Engineer: One isoleucine on a strand of Caenorhabditis elegans protein dbl-1 meets both a strand and helices of our 91-residue minibinder.

The target is RKNRKKGRKHHNTEAESNLCRRTDFYVDFDDLNWQDWIMAPKGYDAYQCQGSCPNPMPAQLNATNHAIIQSLLHSLRPDEVPPPCCVPTETSPLSILYMDVDKVIVIREYADMRVESCGCR

The starting binder is GLEIRIDLEKQTLTISDGEHSVTLPKSKEELEEIIKELLDIWESTPYVGLKEARERFEREVYRILEENEEEFKKQSEEMLRLLEELKKRFQ

Backbone model:
């Protein structure tokens, strides 16, 4: 009775909240047991990529031609071809303050620590 | 990437780009002020976004290199190239 009420295809257009996007992801260095050597920051907003890469591929997802073709083929043969992946397309570094065993204070920039944008690849 | 090493006991400041480094003598008072300025970047990092935090860190590196340019010229041709690259970014 309720299964026939609403086509899932209508909700596919409403899945803007489910489209490939950057979502919140906070990294607490205490959860990694890195607090013994990292003095600052105690954590940071790393972000993450979540969501679907549908067909047709929305322009804002800036997908590669490969991903567009893969998305089309997934729509035709879903059991044989997976959809494209929602992955970081732009990252940025994070500087970390720590003290080594010789009491030397080190500030070092670590690449690719934070997601700036996501896309279908 | 850029690295700063601060050794309060030896009273040295080392700046490295991963392959090349320069080591500058600094008093403990000077080193403590540098640590304080760098820590201010971290206190603002959740708010200012990554691009701004990186620019502030690079600006501090540029300031340190420029204040010590003569000593720097004597120690490392490669770190002089770093100073010249940062000068283009910050005038």
């Amino acid at each position: 009775r309720k299964n026939r009420k609403k086509g899932r295809k209508h909700h596919n257009t409403e899945a803007e909240s489910n489209l490939c996007r950057r979502t919140d992801f906070y990294v607490d260095f205490d959860d990694l047991n890195w607090q013994d050597w990292i003095m600052a920051p105690k954590g940071y907003d790393a972000y993450q990529c979540q969501g679907s890469c549908p067909n047709p591929m929305p322009a804002q997802l800036n997908a590669t031609n490969h991903a567009i073709i893969q998305s089309l083929l997934h729509s035709l043969r879903p059991d044989e071809v997976p959809p494209p992946c929602c992955v970081p397309t732009e990252t940025s570094p994070l500087s970390i303050l720590y003290m080594d065993v010789d009491k030397v204070i080190v500030i070092r920039e670590y690449a690719d620590m934070r997601v700036e944008s996501c896309g279908c690849r | 990437g850029l690295e700063i090493r601060i050794d309060l006991e030896k009273q040295t400041l080392t700046i490295s780009d991963g392959e090349h480094s320069v080591t500058l003598p600094k008093s403990k008072e000077e080193l403590e002020e540098i640590i304080k300025e760098l820590l201010d970047i971290w206190e603002s990092t959740p708010y200012v976004g990554l691009k701004e935090a990186r620019e502030r860190f690079e600006r501090e590196v540029y300031r340190i290199l420029e204040e010590n340019e003569e000593e720097f010229k004597k120690q490392s041709e490669e770190m002089l190239r770093l100073l010249e690259e940062l000068k283009k970014r910050f005038q």

Analyst: That is target Ile107. The binder's first strand pairs with the backbone there, while its first two helices lie against nearby side chains. Every structure and outcome here is computed, and nothing is measured.

Engineer: Binder Trp42, in the first helix, touches target Ala40, Pro41, Ser95, Ile96, Leu97 and Ile107, and hydrogen-bonds to Ser95's backbone. What does Trp42His do?

Analyst: Predicted binding is about level, so the start remains the running best. The modelled pose is too uncertain to explain why.

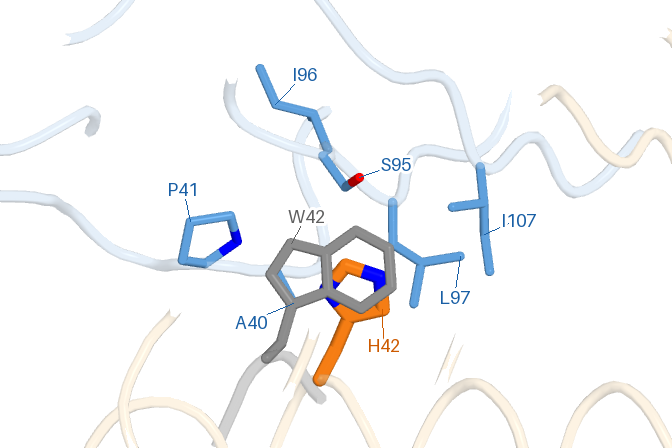
Trp42His near target Ala40, Pro41, Ser95 and Ile107, with the old side chain gray, the new orange and target residues blue. The close-ups each come from a single predicted structure, whose polar contacts are dashed; some don't hold up in repeat predictions, and the text doesn't count them.

Engineer: Binder Ile6 pairs with target Ile105, Asp7 touches target Val104, and Leu50 meets target Ser92, Leu94 and Arg114. What about Ile6Trp, Asp7Val and Leu50Ile together?

Analyst: They come out behind in the prediction. No reliable pose emerges, and this round cannot separate their effects.

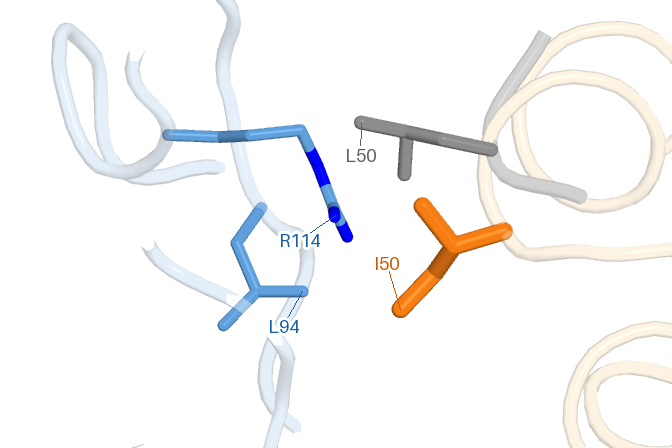
Leu50Ile near target Leu94 and Arg114, with the old binder laid onto the new pose.

Engineer: And Ile6Trp alone, opposite target Ile105?

Analyst: The prediction is roughly unchanged, and the start stays. Tryptophan keeps the backbone bond and leans on target Ile105 and Ile107, but binder Trp42 loses target Ser95 and Ile96. Gains and losses may cancel.

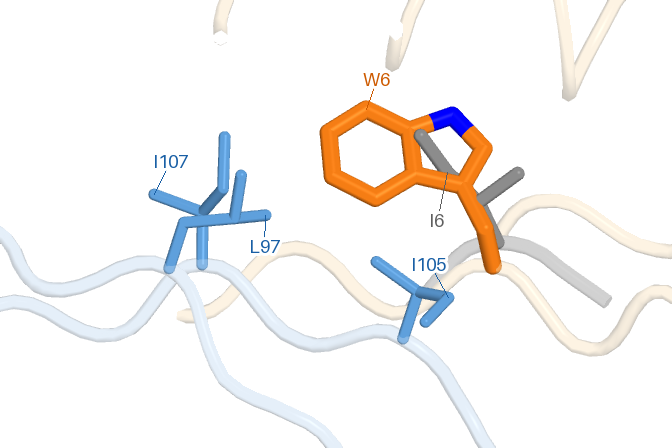
Ile6Trp with target Leu97, Ile105 and Ile107.

Engineer: What about Asp7Val alone, beside target Val104?

Analyst: Predicted binding is weaker. Without a dependable pose the cause is unclear, though this mutation could account for the triple's setback.

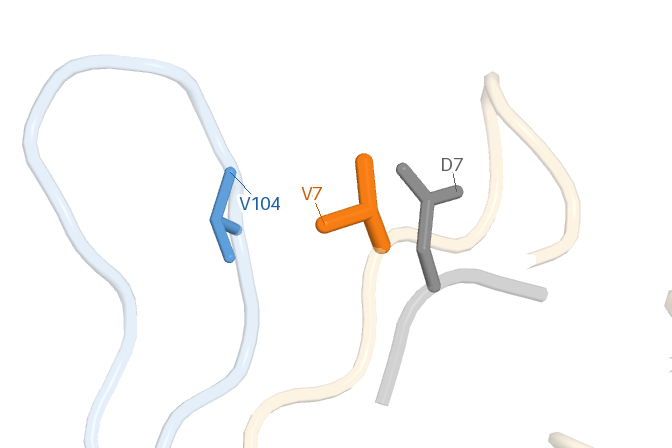
Asp7Val beside target Val104.

Engineer: Binder Ile4 pairs with and touches target Ile107, Ile35 touches target Ile105, and Trp42 covers the patch around target Ser95. How do Ile4Met, Ile35Val and Trp42Gln fare?

Analyst: They come out far ahead in the prediction and become the running best. Met4 keeps the backbone bond and Val35 its contact. Gln42 covers less surface but still bonds to Ser95's backbone, while binder Leu38 and Leu39 gain target Leu97 and Met39, respectively. Smaller side chains may let the helix settle better, but no single mutation can take the credit.

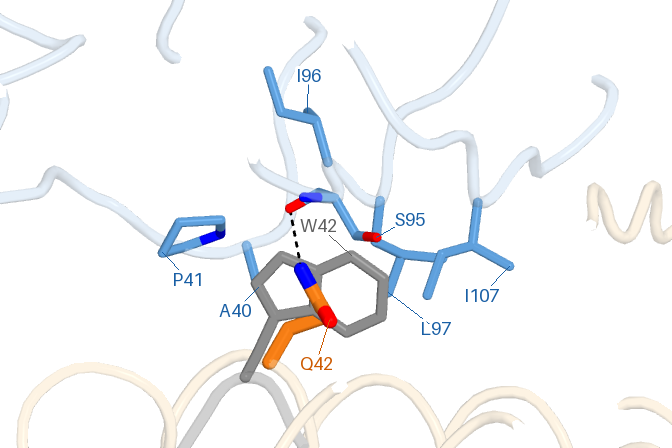
Trp42Gln among target Ala40, Pro41, Ser95, Ile96, Leu97 and Ile107.

Engineer: In the second helix, binder Phe57 rests on target Ile107. What happens with Phe57Arg?

Analyst: Predicted binding is stronger, and the mutation is carried forward. Arginine still touches Ile107 and adds a hydrogen bond to target Ser95, while binder Gln42 gains one to target Ala40's backbone. A long stem with a polar tip probably suits this border between greasy and polar surface.

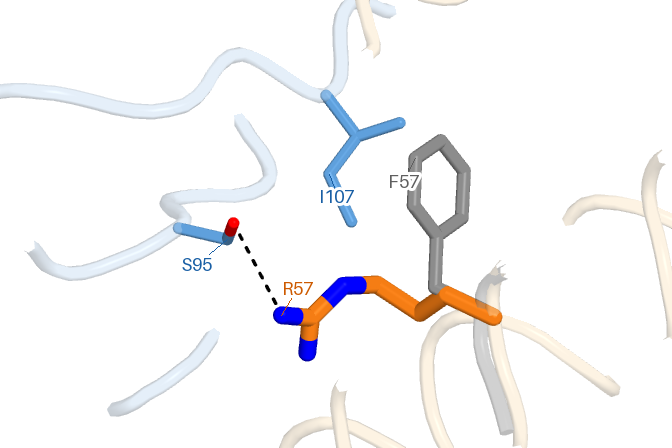
Phe57Arg with target Ser95 and Ile107.

Engineer: Binder Asp7 touches target Val104, Gln11 has no lasting contact, and Leu50 touches target Arg114. What of Asp7Asn, Gln11Glu and Leu50Glu?

Analyst: That set falls behind the running best in the prediction. Asn7 keeps Val104, Glu11 stays clear, and Glu50 shifts to target Pro93, Leu94 and Ser95's backbone. Binder Glu3 loses its salt bridge to target Arg108, and Gln42 its bond to target Ala40. Those losses may matter, but no one mutation can be blamed.

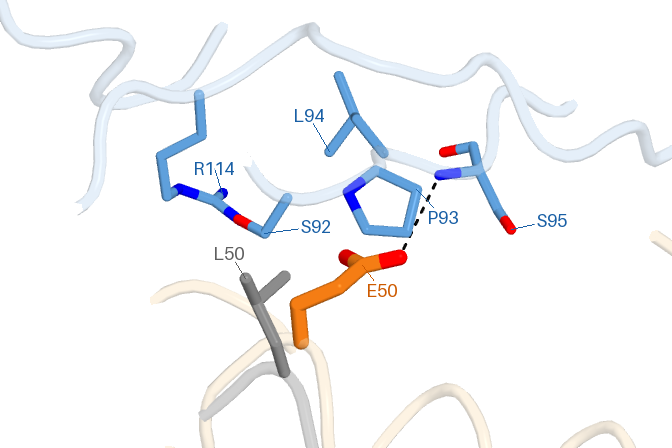
Leu50Glu near target Pro93, Leu94, Ser95 and Arg114.

Engineer: Besides bridging to target Arg108, binder Glu3 lies against target Val106. Does Glu3Asp change anything?

Analyst: Predicted binding is probably weaker, so Glu3 stays. Aspartate touches Arg108 but loses the bridge and Val106. The charge is the same, which suggests that reach matters.

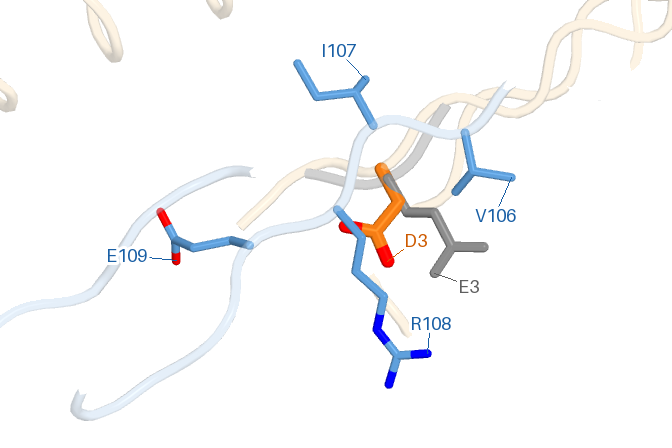
Glu3Asp alongside target Val106 through Glu109.

Engineer: Binder Ile6 now both pairs with and touches target Ile105. How does Ile6Met do?

Analyst: It edges slightly ahead in the prediction and joins the running best. Methionine keeps those contacts and adds target Val106, though binder Leu38 loses target Leu97. A flexible chain may fit here a little better than branched isoleucine or bulky tryptophan.

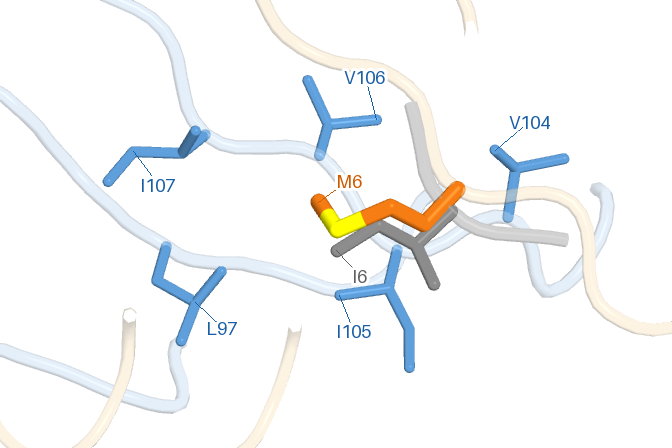
Ile6Met with target Leu97 and Val104 through Ile107.

Engineer: Binder Leu39 sits against target Leu97. What about Leu39Ile?

Analyst: The variant comes out behind in the prediction. That contact survives, but hydrogen bonds from binder Leu2 to target Glu109 and binder Gln42 to target Ala40 disappear. Branching near the backbone may nudge the helix and its neighbours.

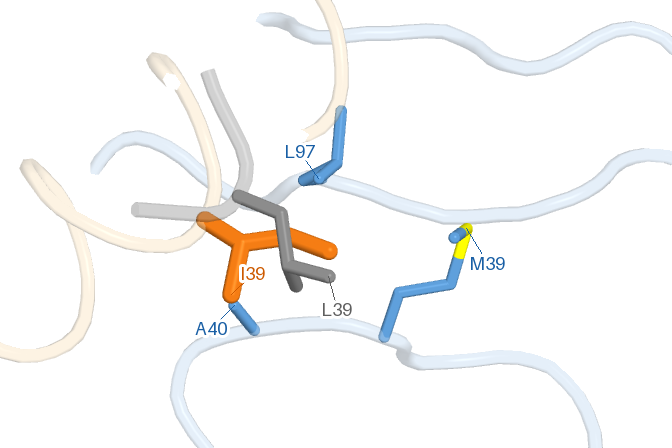
Leu39Ile near target Met39, Ala40 and Leu97.

Engineer: Binder Leu2 pairs with target Glu109, Leu50 touches target Arg114, and Glu78, in the third helix, has no regular target partner. What follows from Leu2Ile, Leu50Glu and Glu78Gly?

Analyst: The prediction is about even, so none is kept. Glu50 forms a salt bridge with Arg114, while Ile2 loses the backbone bond and only grazes the target. These may offset each other.

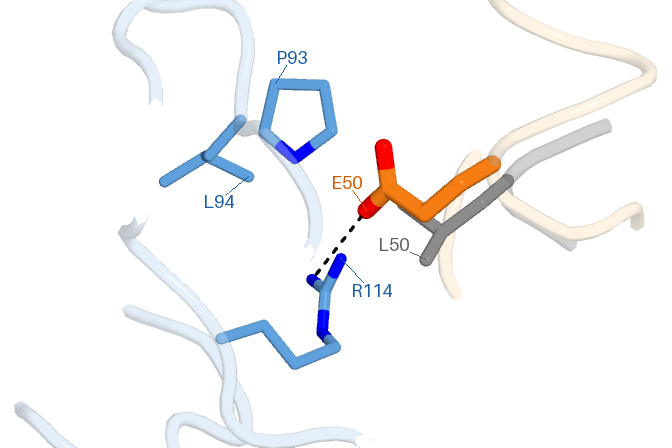
Leu50Glu with target Pro93, Leu94 and Arg114.

Engineer: Binder Met4 meets target Ile107 through both backbone and side chain. And with Met4Leu?

Analyst: Predicted binding is slightly weaker. Leucine makes the same contacts, so they leave the difference unexplained.

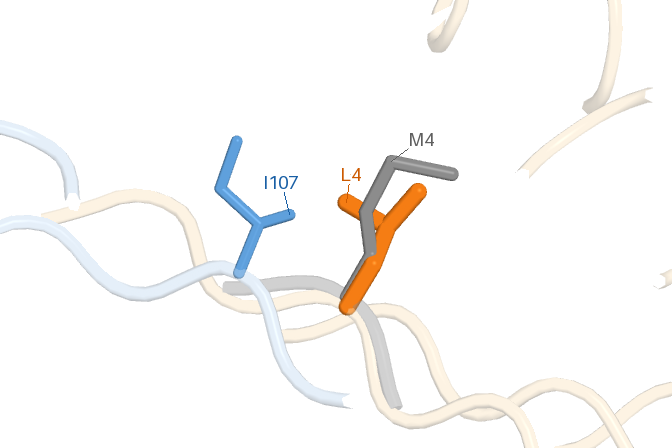
Met4Leu beside target Ile107.

Engineer: Binder Val35 touches target Ile105. Where does Val35Met land?

Analyst: Behind the running best, in the prediction. Methionine still reaches Ile105, but binder Leu2, Met6 and Leu50 lose their links to target Glu109, Val106 and Arg114, respectively. The longer chain may shift how the binder sits.

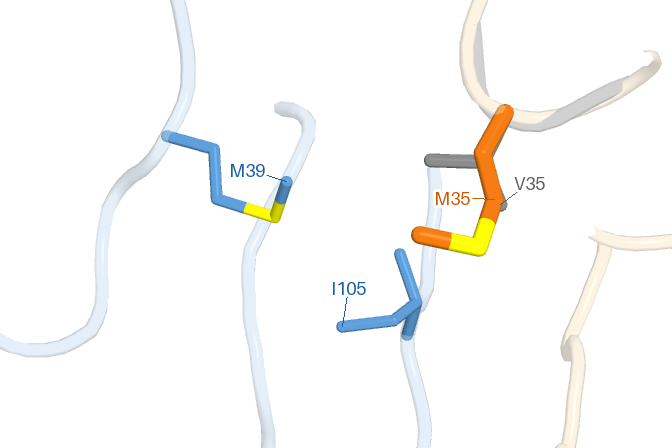
Val35Met near target Met39 and Ile105.

Engineer: Binder Leu2, in the loop before the first strand, has its backbone bond to target Glu109. What does Leu2Trp bring?

Analyst: Weaker predicted binding. Tryptophan keeps the bond and adds packing against target Ile107 and Glu109, but binder Glu3 loses its salt bridge, and both Glu3 and Met6 lose target Val106. The ring may gain its contacts at the strand's expense.

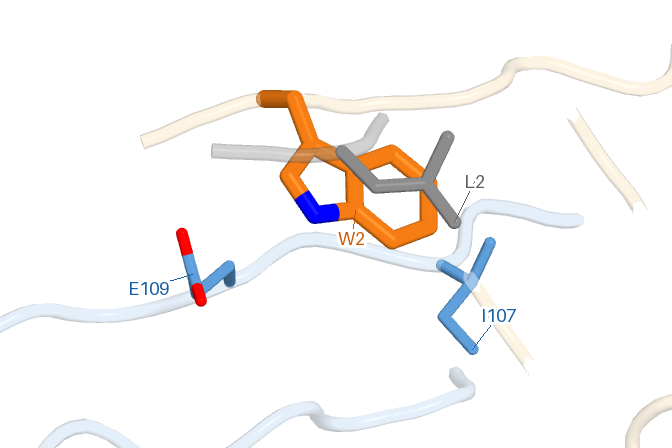
Leu2Trp with target Ile107 and Glu109.

Engineer: And Leu2Arg, at that same backbone pairing?

Analyst: It also comes out behind in the prediction. The bond persists, and no salt bridge to target Glu109 appears despite the opposite charges. The contacts do not explain the decline.

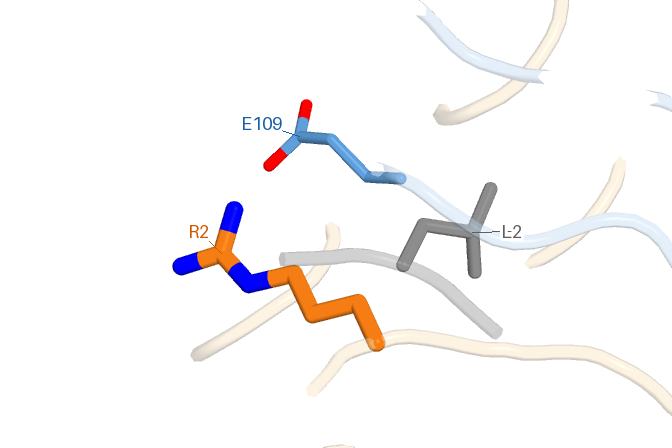
Leu2Arg beside target Glu109.

Engineer: Which design leads overall?

Analyst: The one carrying Ile4Met, Ile6Met, Ile35Val, Trp42Gln and Phe57Arg. Its predicted binding is far stronger than the start's, with a confidently modelled interface.

Its sequence is GLEMRMDLEKQTLTISDGEHSVTLPKSKEELEEIVKELLDIQESTPYVGLKEARERREREVYRILEENEEEFKKQSEEMLRLLEELKKRFQ

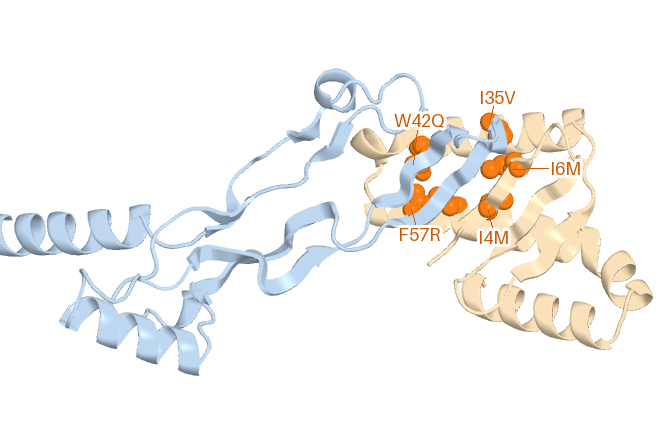
The whole final complex, target pale blue and binder pale orange, with side chains that differ from the start as orange spheres.

Engineer: So what does this target want from a binder?

Analyst: The predictions favor backbone pairing from binder positions 2, 4 and 6 to target Glu109, Ile107 and Ile105. Along that stretch they favor leucine at 2 and, narrowly, methionine at 4 and 6. Between these, binder Glu3 and the unvaried Arg5 reach target Arg108 and Asp100 with long charged side chains, while binder Asp7 lies against target Val104.

On the helices, they favor compact valine at 35 against target Ile105, and leucines at 38 and 39 against target Ile107 and Leu97. Around target Ser95 they favor hydrogen-bond donors: arginine at 57, supported on its own, and glutamine at 42, supported only in combination.

They disfavor tryptophan or arginine at 2, valine at 7, methionine at 35, isoleucine at 39 and probably a shorter acid at 3. An added contact seems worth little when it costs hydrogen bonds or a salt bridge elsewhere.